The target was the SMI1/KNR4 family protein from Megamonas funiformis.

Target sequence: MWKYVKDLQDKNSVETFLQEHNIDLSDELIKQLKQNNGGRPSPNTIILKNGQEKVFQSLISYNEYDFVNIYDIYPLFEDSSLYPIGIDPAGNFICVEKNKSKKFIWLNHETGKQEEIINLNELDC

Starting minibinder sequence: GYTIKKEPTKQTALWGGQLRIYVTIQIKITDPNGTRKLYAVTYYSSEKKRRSFLMVDGDDVEVEVDVEEEVDEDEVEEEIEEEADLLIERIIQ

Backbone model:
Amino acid sequence: MWKYVKDLQDKNSVETFLQEHNIDLSDELIKQLKQNNGGRPSPNTIILKNGQEKVFQSLISYNEYDFVNIYDIYPLFEDSSLYPIGIDPAGNFICVEKNKSKKFIWLNHETGKQEEIINLNELDC
Amino acid sequence: GYTIKKEPTKQTALWGGQLRIYVTIQIKITDPNGTRKLYAVTYYSSEKKRRSFLMVDGDDVEVEVDVEEEVDEDEVEEEIEEEADLLIERIIQ
């Protein structure tokens, strides 16, 4: 279940952005990003492979004027192997790898530390 | 009883050319049955000097308040600690 979803102002924003930046995501993940734009999953616990737990605050919004939006964030990731899909309450990133493995990664934005997320079932189709 | 762990952080980020400040407390609460839930209380701001509290869990009521005000960082840190303690009290009664 998703809370605080922000309806897309432009129904095509997700696909347009992905296409413009040559990002290849699964059809199911694209569906989730569109249906649940800017939303918070319930339950919202992220479990890292090292056993740590983090809070999934929200998906990054594809509406330009939302406070947490992809247009402000993606420039940080243009040269990265990671594509950002969400944030935690401390402003760290929940990402998917751009390569074929498509692992979900928690990224500490201050240190650059990365850790695999093992429990994103709703997004691991 | 309940087991409670608080993990405070203060982080800054640069998004879209704007400095954003996050002051957050993550809270892990394990109930007497061994069920564990995560919560967070956070303040964040950008150029508009915003303040928001976000109390997050899987099944409880979440409150987010967006306010515009001048930021006193010492006051924010004290207020966030108070909000975290209030949240904990509501959960454990």

All structures and outcomes here were predicted by computation, and none was tested experimentally.

We begin with a candidate that changed L to I at position 14, Y to Q at 44 and M to F at 55. Engineered into the starting binder, these mutations tightened predicted binding. I14, like the leucine, only grazed the target's L76. Q44 traded the tyrosine's contact with target F67 for hydrogen bonds to Q57 and the P89 backbone. F55 settled against target R40, V55, Q57 and P89, where methionine had made no lasting contact. Either gain could have helped, and this candidate became the working design.

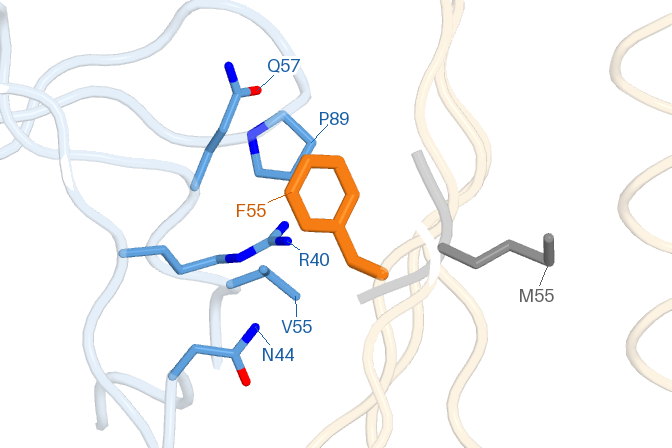
M to F at position 55 near target R40, V55, Q57 and P89, with the old side chain gray, the new one orange and target residues blue. Throughout, dashed lines are the polar contacts of just the one model drawn; the text counts only contacts that most of the models share.

With V to I installed at position 56, the binder was predicted to be about equivalent. Neither side chain, in the fourth strand, held on to the target, so the extra carbon probably had little to act on. Valine stayed.

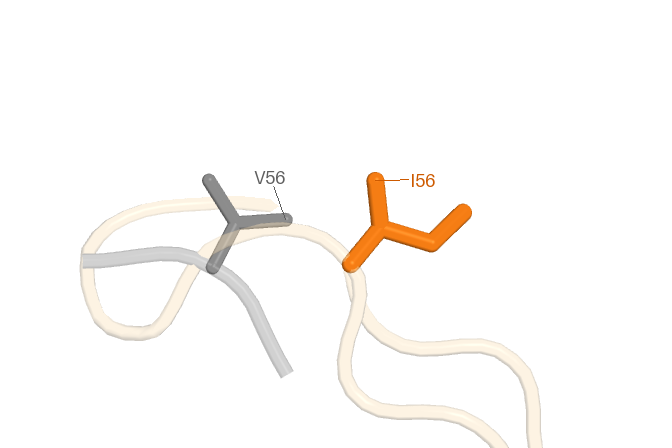
V to I at position 56, with the old binder laid onto the new pose and no target residue close enough to draw.

Q to S at position 11, with K to N at 28: a probable improvement. In the first strand, glutamine had hydrogen-bonded to the target's N92 and A90 backbone; the shorter serine bonded to H109 instead and still touched E110. N28 gave up the lysine's salt bridge to target E53, which suggested that this bridge was dispensable. Both mutations were carried forward.

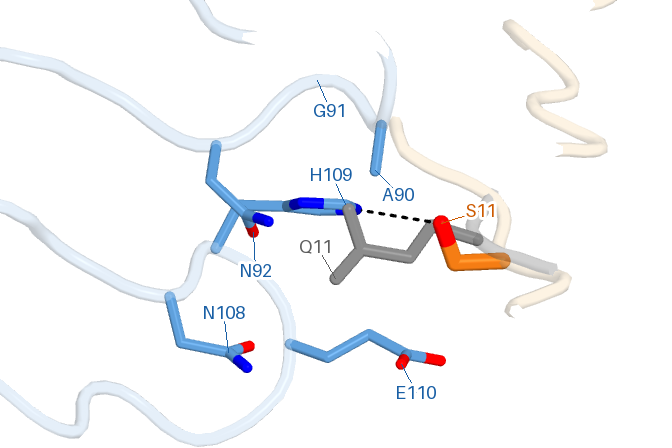
Q to S at position 11, near target A90, N92, H109 and E110.

Next came F to H at position 53, and the modelled binder bound about as strongly as the working design. Phenylalanine had rested against target Q57, while histidine found no stable partner. That contact apparently mattered little, and F53 remained.

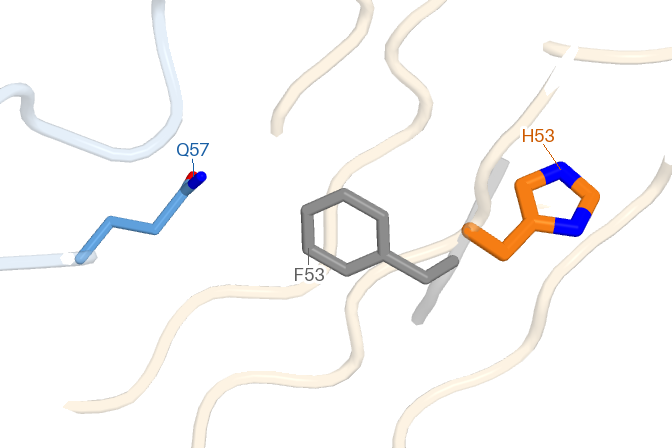
F to H at position 53, beside target Q57.

Engineered into the working design, A to R at both positions 13 and 40 greatly loosened predicted binding. No reliable pose emerged. A13 had brushed target H109, and A40, in the third strand, had sat against P89. Long, charged side chains may not have fitted where methyl groups had, though either mutation could have been responsible.

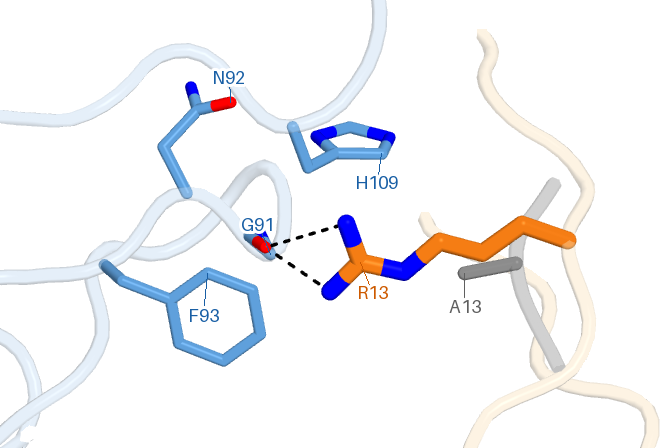
A to R at position 13, near target G91, N92, F93 and H109.

With S to T at position 11, Q to W at 44 and F to V at 55, the binder was predicted to be far inferior. T11 still touched target E110 but lost the hydrogen bond to H109. W44 lay against target F67, sacrificing the glutamine's bonds to Q57 and P89. The smaller V55 scarcely reached the target, where phenylalanine had covered R40, V55 and P89. Any of these losses could have contributed.

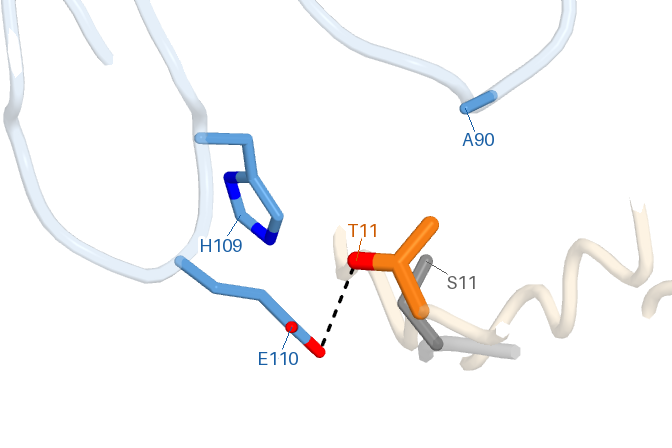
S to T at position 11, near target A90, H109 and E110.

D to L at position 57: a probable improvement. The aspartate, in the fourth strand, had no lasting partner, whereas leucine nestled against target R40, V55, Q57 and P89. Notice that even arginine and glutamine offer carbon-rich stems for a hydrophobic side chain to cover, which likely explained the gain. The binder's F55 withdrew from R40 and P89, while its K49 gained a salt bridge to target D72. L57 joined the working design.

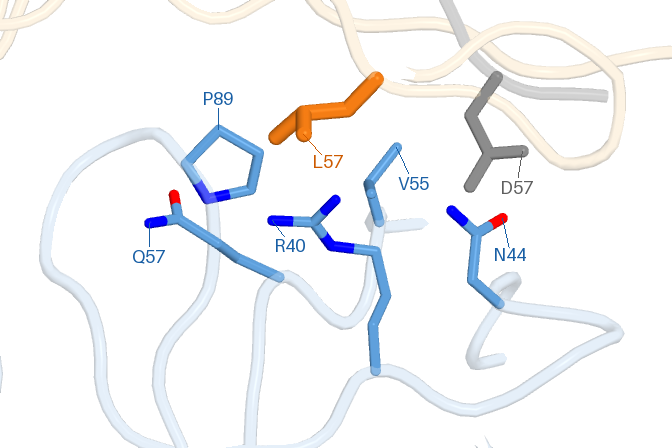
D to L at position 57, among target R40, N44, V55, Q57 and P89.

The next candidate combined N to K at position 28 with L to N at 57, and it was predicted to bind more weakly than the working design. K28 restored the salt bridge to target E53, but N57 let go of the patch that leucine had covered. Asparagine is close to leucine in size, so its polarity was a plausible culprit.

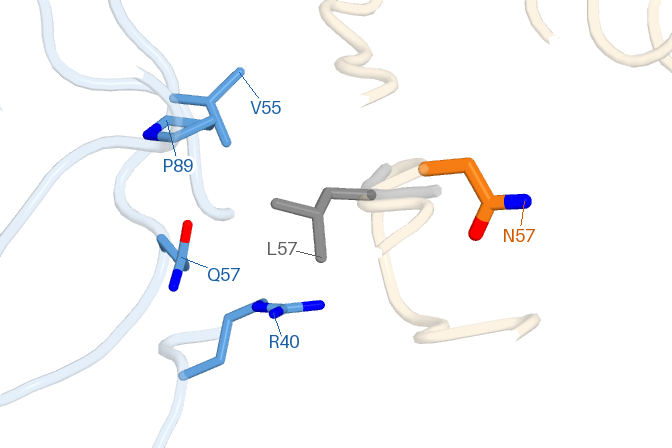
L to N at position 57, near target R40, V55, Q57 and P89.

Engineered into the working design, R to Y at position 20 and F to Q at 55 loosened predicted binding. From the second strand, arginine had formed a salt bridge with target D72 and a hydrogen bond to the F67 backbone; the uncharged tyrosine only skimmed those residues. Position 55 had just a glancing contact with target Q57 before and after, so losing arginine seemed the likelier cause.

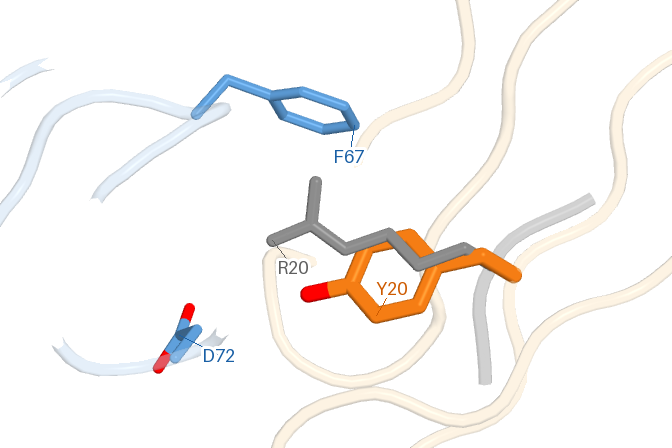
R to Y at position 20, near target F67 and D72.

With L to T at position 38 and L to D at 57, the binder was expected to be inferior. L38, in the third strand, had spanned target T45, E53, K54 and V55. Threonine hydrogen-bonded to E53 but reached none of the others. D57 again had no stable contact, undoing the earlier gain, so the threonine's own cost was unclear.

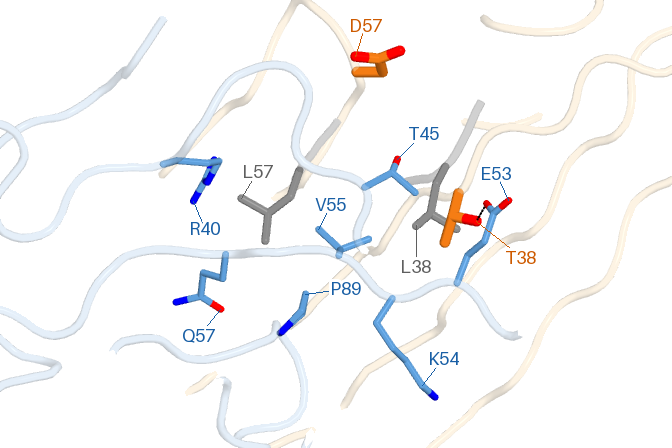
L to T at position 38 and L to D at 57, with target R40, T45, E53, K54, V55, Q57 and P89.

A to Y at position 40: a probable impairment, and a large one. Tyrosine added target V55 to the alanine's contact with P89. However, the binder's T24 and Q26 lost their hydrogen bonds to the backbone of target P89 and E53, respectively. The ring may have wedged the neighboring strand away, which would fit the earlier result with arginine here.

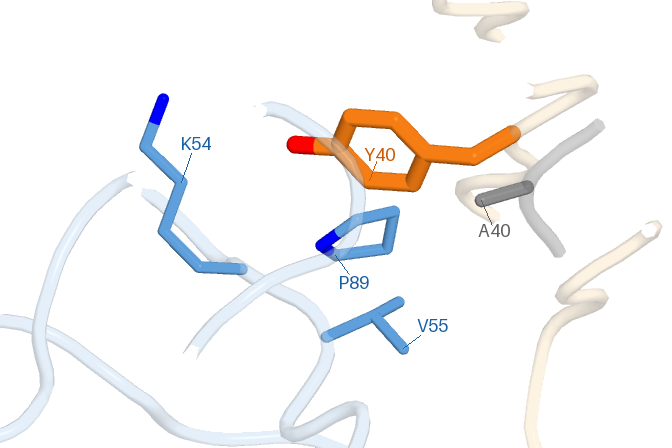
A to Y at position 40, near target K54, V55 and P89.

Then came G to I at position 58, and the modelled binder bound more weakly than the working design. This loop glycine had lightly touched target N44, and isoleucine made no persistent contact. The binder also lost K49's salt bridge to target D72. The local contacts explained little; perhaps the loop needed a backbone shape that glycine adopts more easily.

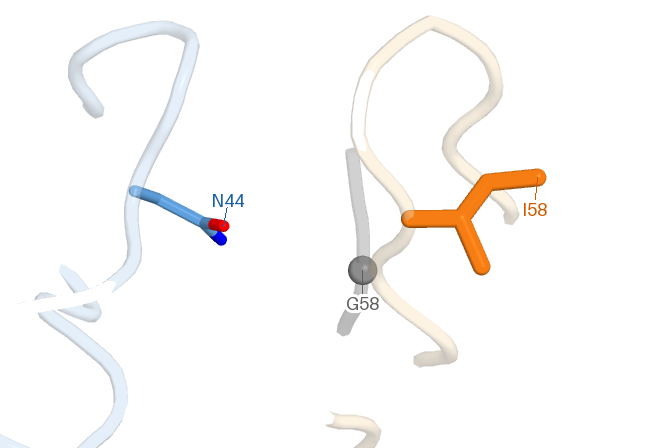
G to I at position 58, near target N44.

Engineered into the working design, L to W at position 38 loosened predicted binding. Tryptophan touched and hydrogen-bonded to target E53 but lost T45, K54 and V55. Like threonine, it gained a polar bond at the expense of broader contact, suggesting that leucine's shape suited this surface better.

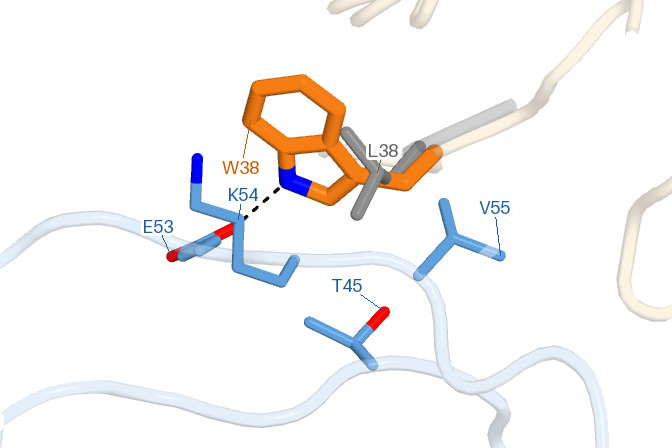
L to W at position 38, near target T45, E53, K54 and V55.

With Q to D at position 26, T to I at 42 and E to F at 62, the binder was predicted to be far inferior. It had no dependable pose. Q26 and T42 had hydrogen-bonded to the target backbone at E53 and P89, respectively, and E62 had formed a salt bridge with R40. Aspartate might have been repelled by E53, and the other new side chains could not form hydrogen bonds, but these effects could not be separated.

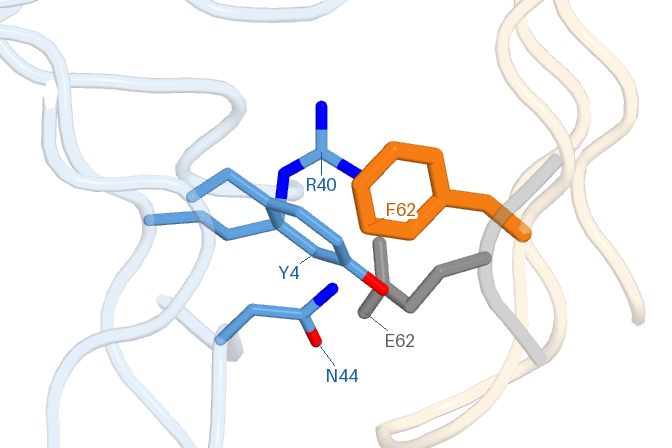
E to F at position 62, near target Y4, R40 and N44.

T to F at position 42: a probable, severe impairment. This mutation alone left the complex without a credible pose. Threonine, in the third strand, had both touched target P89 and bonded to its backbone. Phenylalanine, like the earlier isoleucine, is larger and lacks the hydroxyl, so this site seemed to need a compact polar residue.

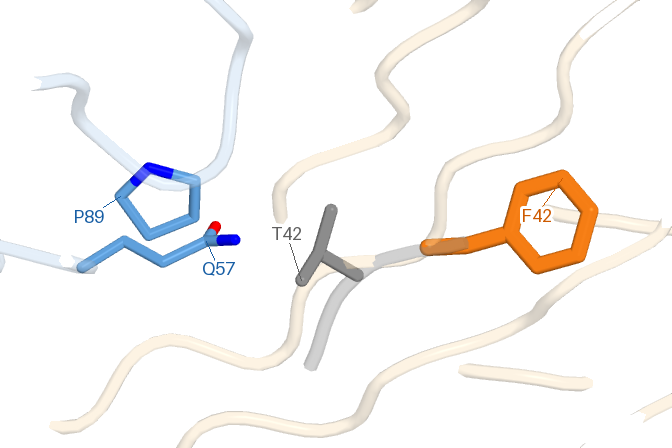
T to F at position 42, with the variant laid onto the earlier design's pose near target Q57 and P89.

Next was T to W at position 24, and this binder was computed to bind about as strongly as the working design. Threonine's contact and hydrogen bond with target P89 gave way to a ring resting on A90. Contacts elsewhere shifted in both directions, and the exchanges may have cancelled out. T24 stayed.

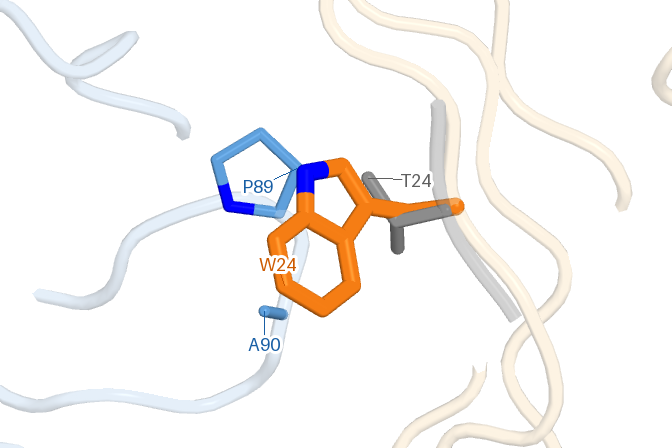
T to W at position 24, beside target P89 and A90.

Engineered into the working design, R to Y at position 20 and L to H at 57 sharply loosened predicted binding. Y20 leaned on target F67 but lacked the arginine's hydrogen bond and its salt bridge to D72. H57 left the leucine's patch and merely brushed target N44 and T45. Giving up both anchors together plausibly explained the size of the drop.

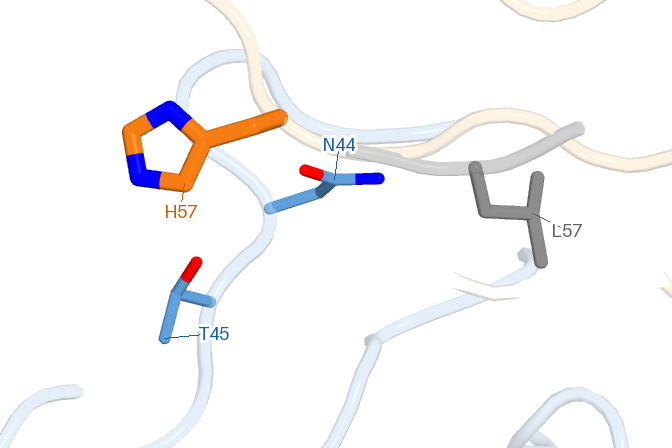
L to H at position 57, with the old binder laid onto the new pose near target N44 and T45.

With E to N at position 62, the binder was predicted to be superior. In the fifth strand, asparagine kept the contact with target Y4 and replaced the salt bridge to R40 with a hydrogen bond. A neutral amide may be cheaper to strip of water, although the contacts did not settle the reason. Elsewhere, the binder's T12 gained a backbone hydrogen bond to target E110, and its W15 shifted toward I87. N62 was kept.

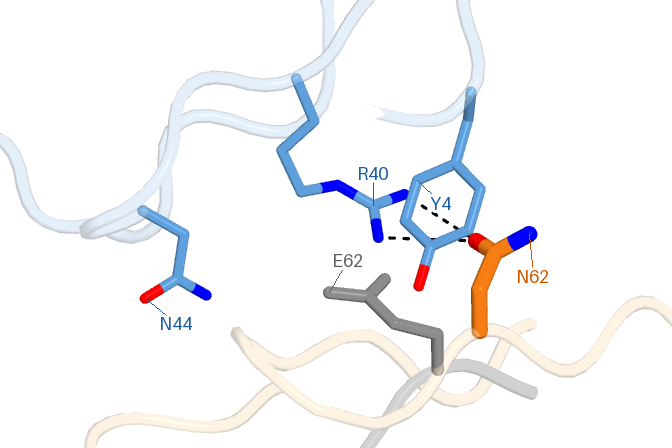
E to N at position 62, near target Y4, R40 and N44.

That candidate was the best overall, with a confidently modelled interface and much stronger predicted binding than the start. It carried S11, I14, N28, Q44, F55, L57 and N62.

Final sequence: GYTIKKEPTKSTAIWGGQLRIYVTIQINITDPNGTRKLYAVTYQSSEKKRRSFLFVLGDDVNVEVDVEEEVDEDEVEEEIEEEADLLIERIIQ

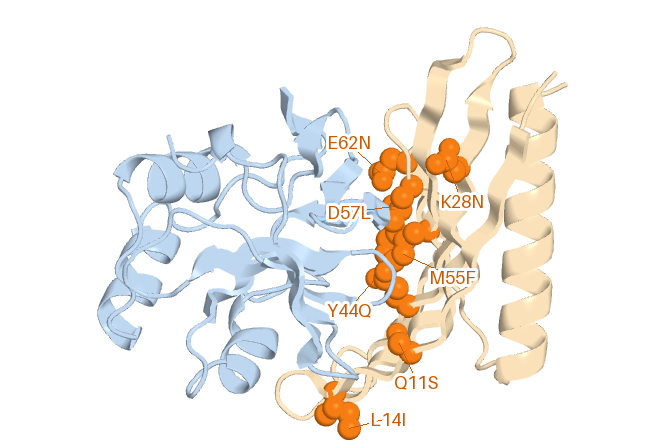
The whole final complex, with the target pale blue, the binder pale orange and side chains that differ from the start as orange spheres.

So what did this target want? The predictions favored leucine at binder position 57, against target R40, Q57 and P89, and at 38, across T45, E53, K54 and V55. Around target P89, they favored a small A40 and a compact, hydrogen-bonding T42. They also favored a neutral amide at 62 facing target R40, and glycine at 58. With evidence only from combined mutations, they supported Q44 for hydrogen bonds, S11 near target E110 and a positive R20 facing D72. The binder's W15 lay among target I73, L76, I87 and F93, but was never varied.

The predictions argued against bulk at positions 40 and 42, polar side chains at 57, and trading the broad contact of L38 for a hydrogen bond.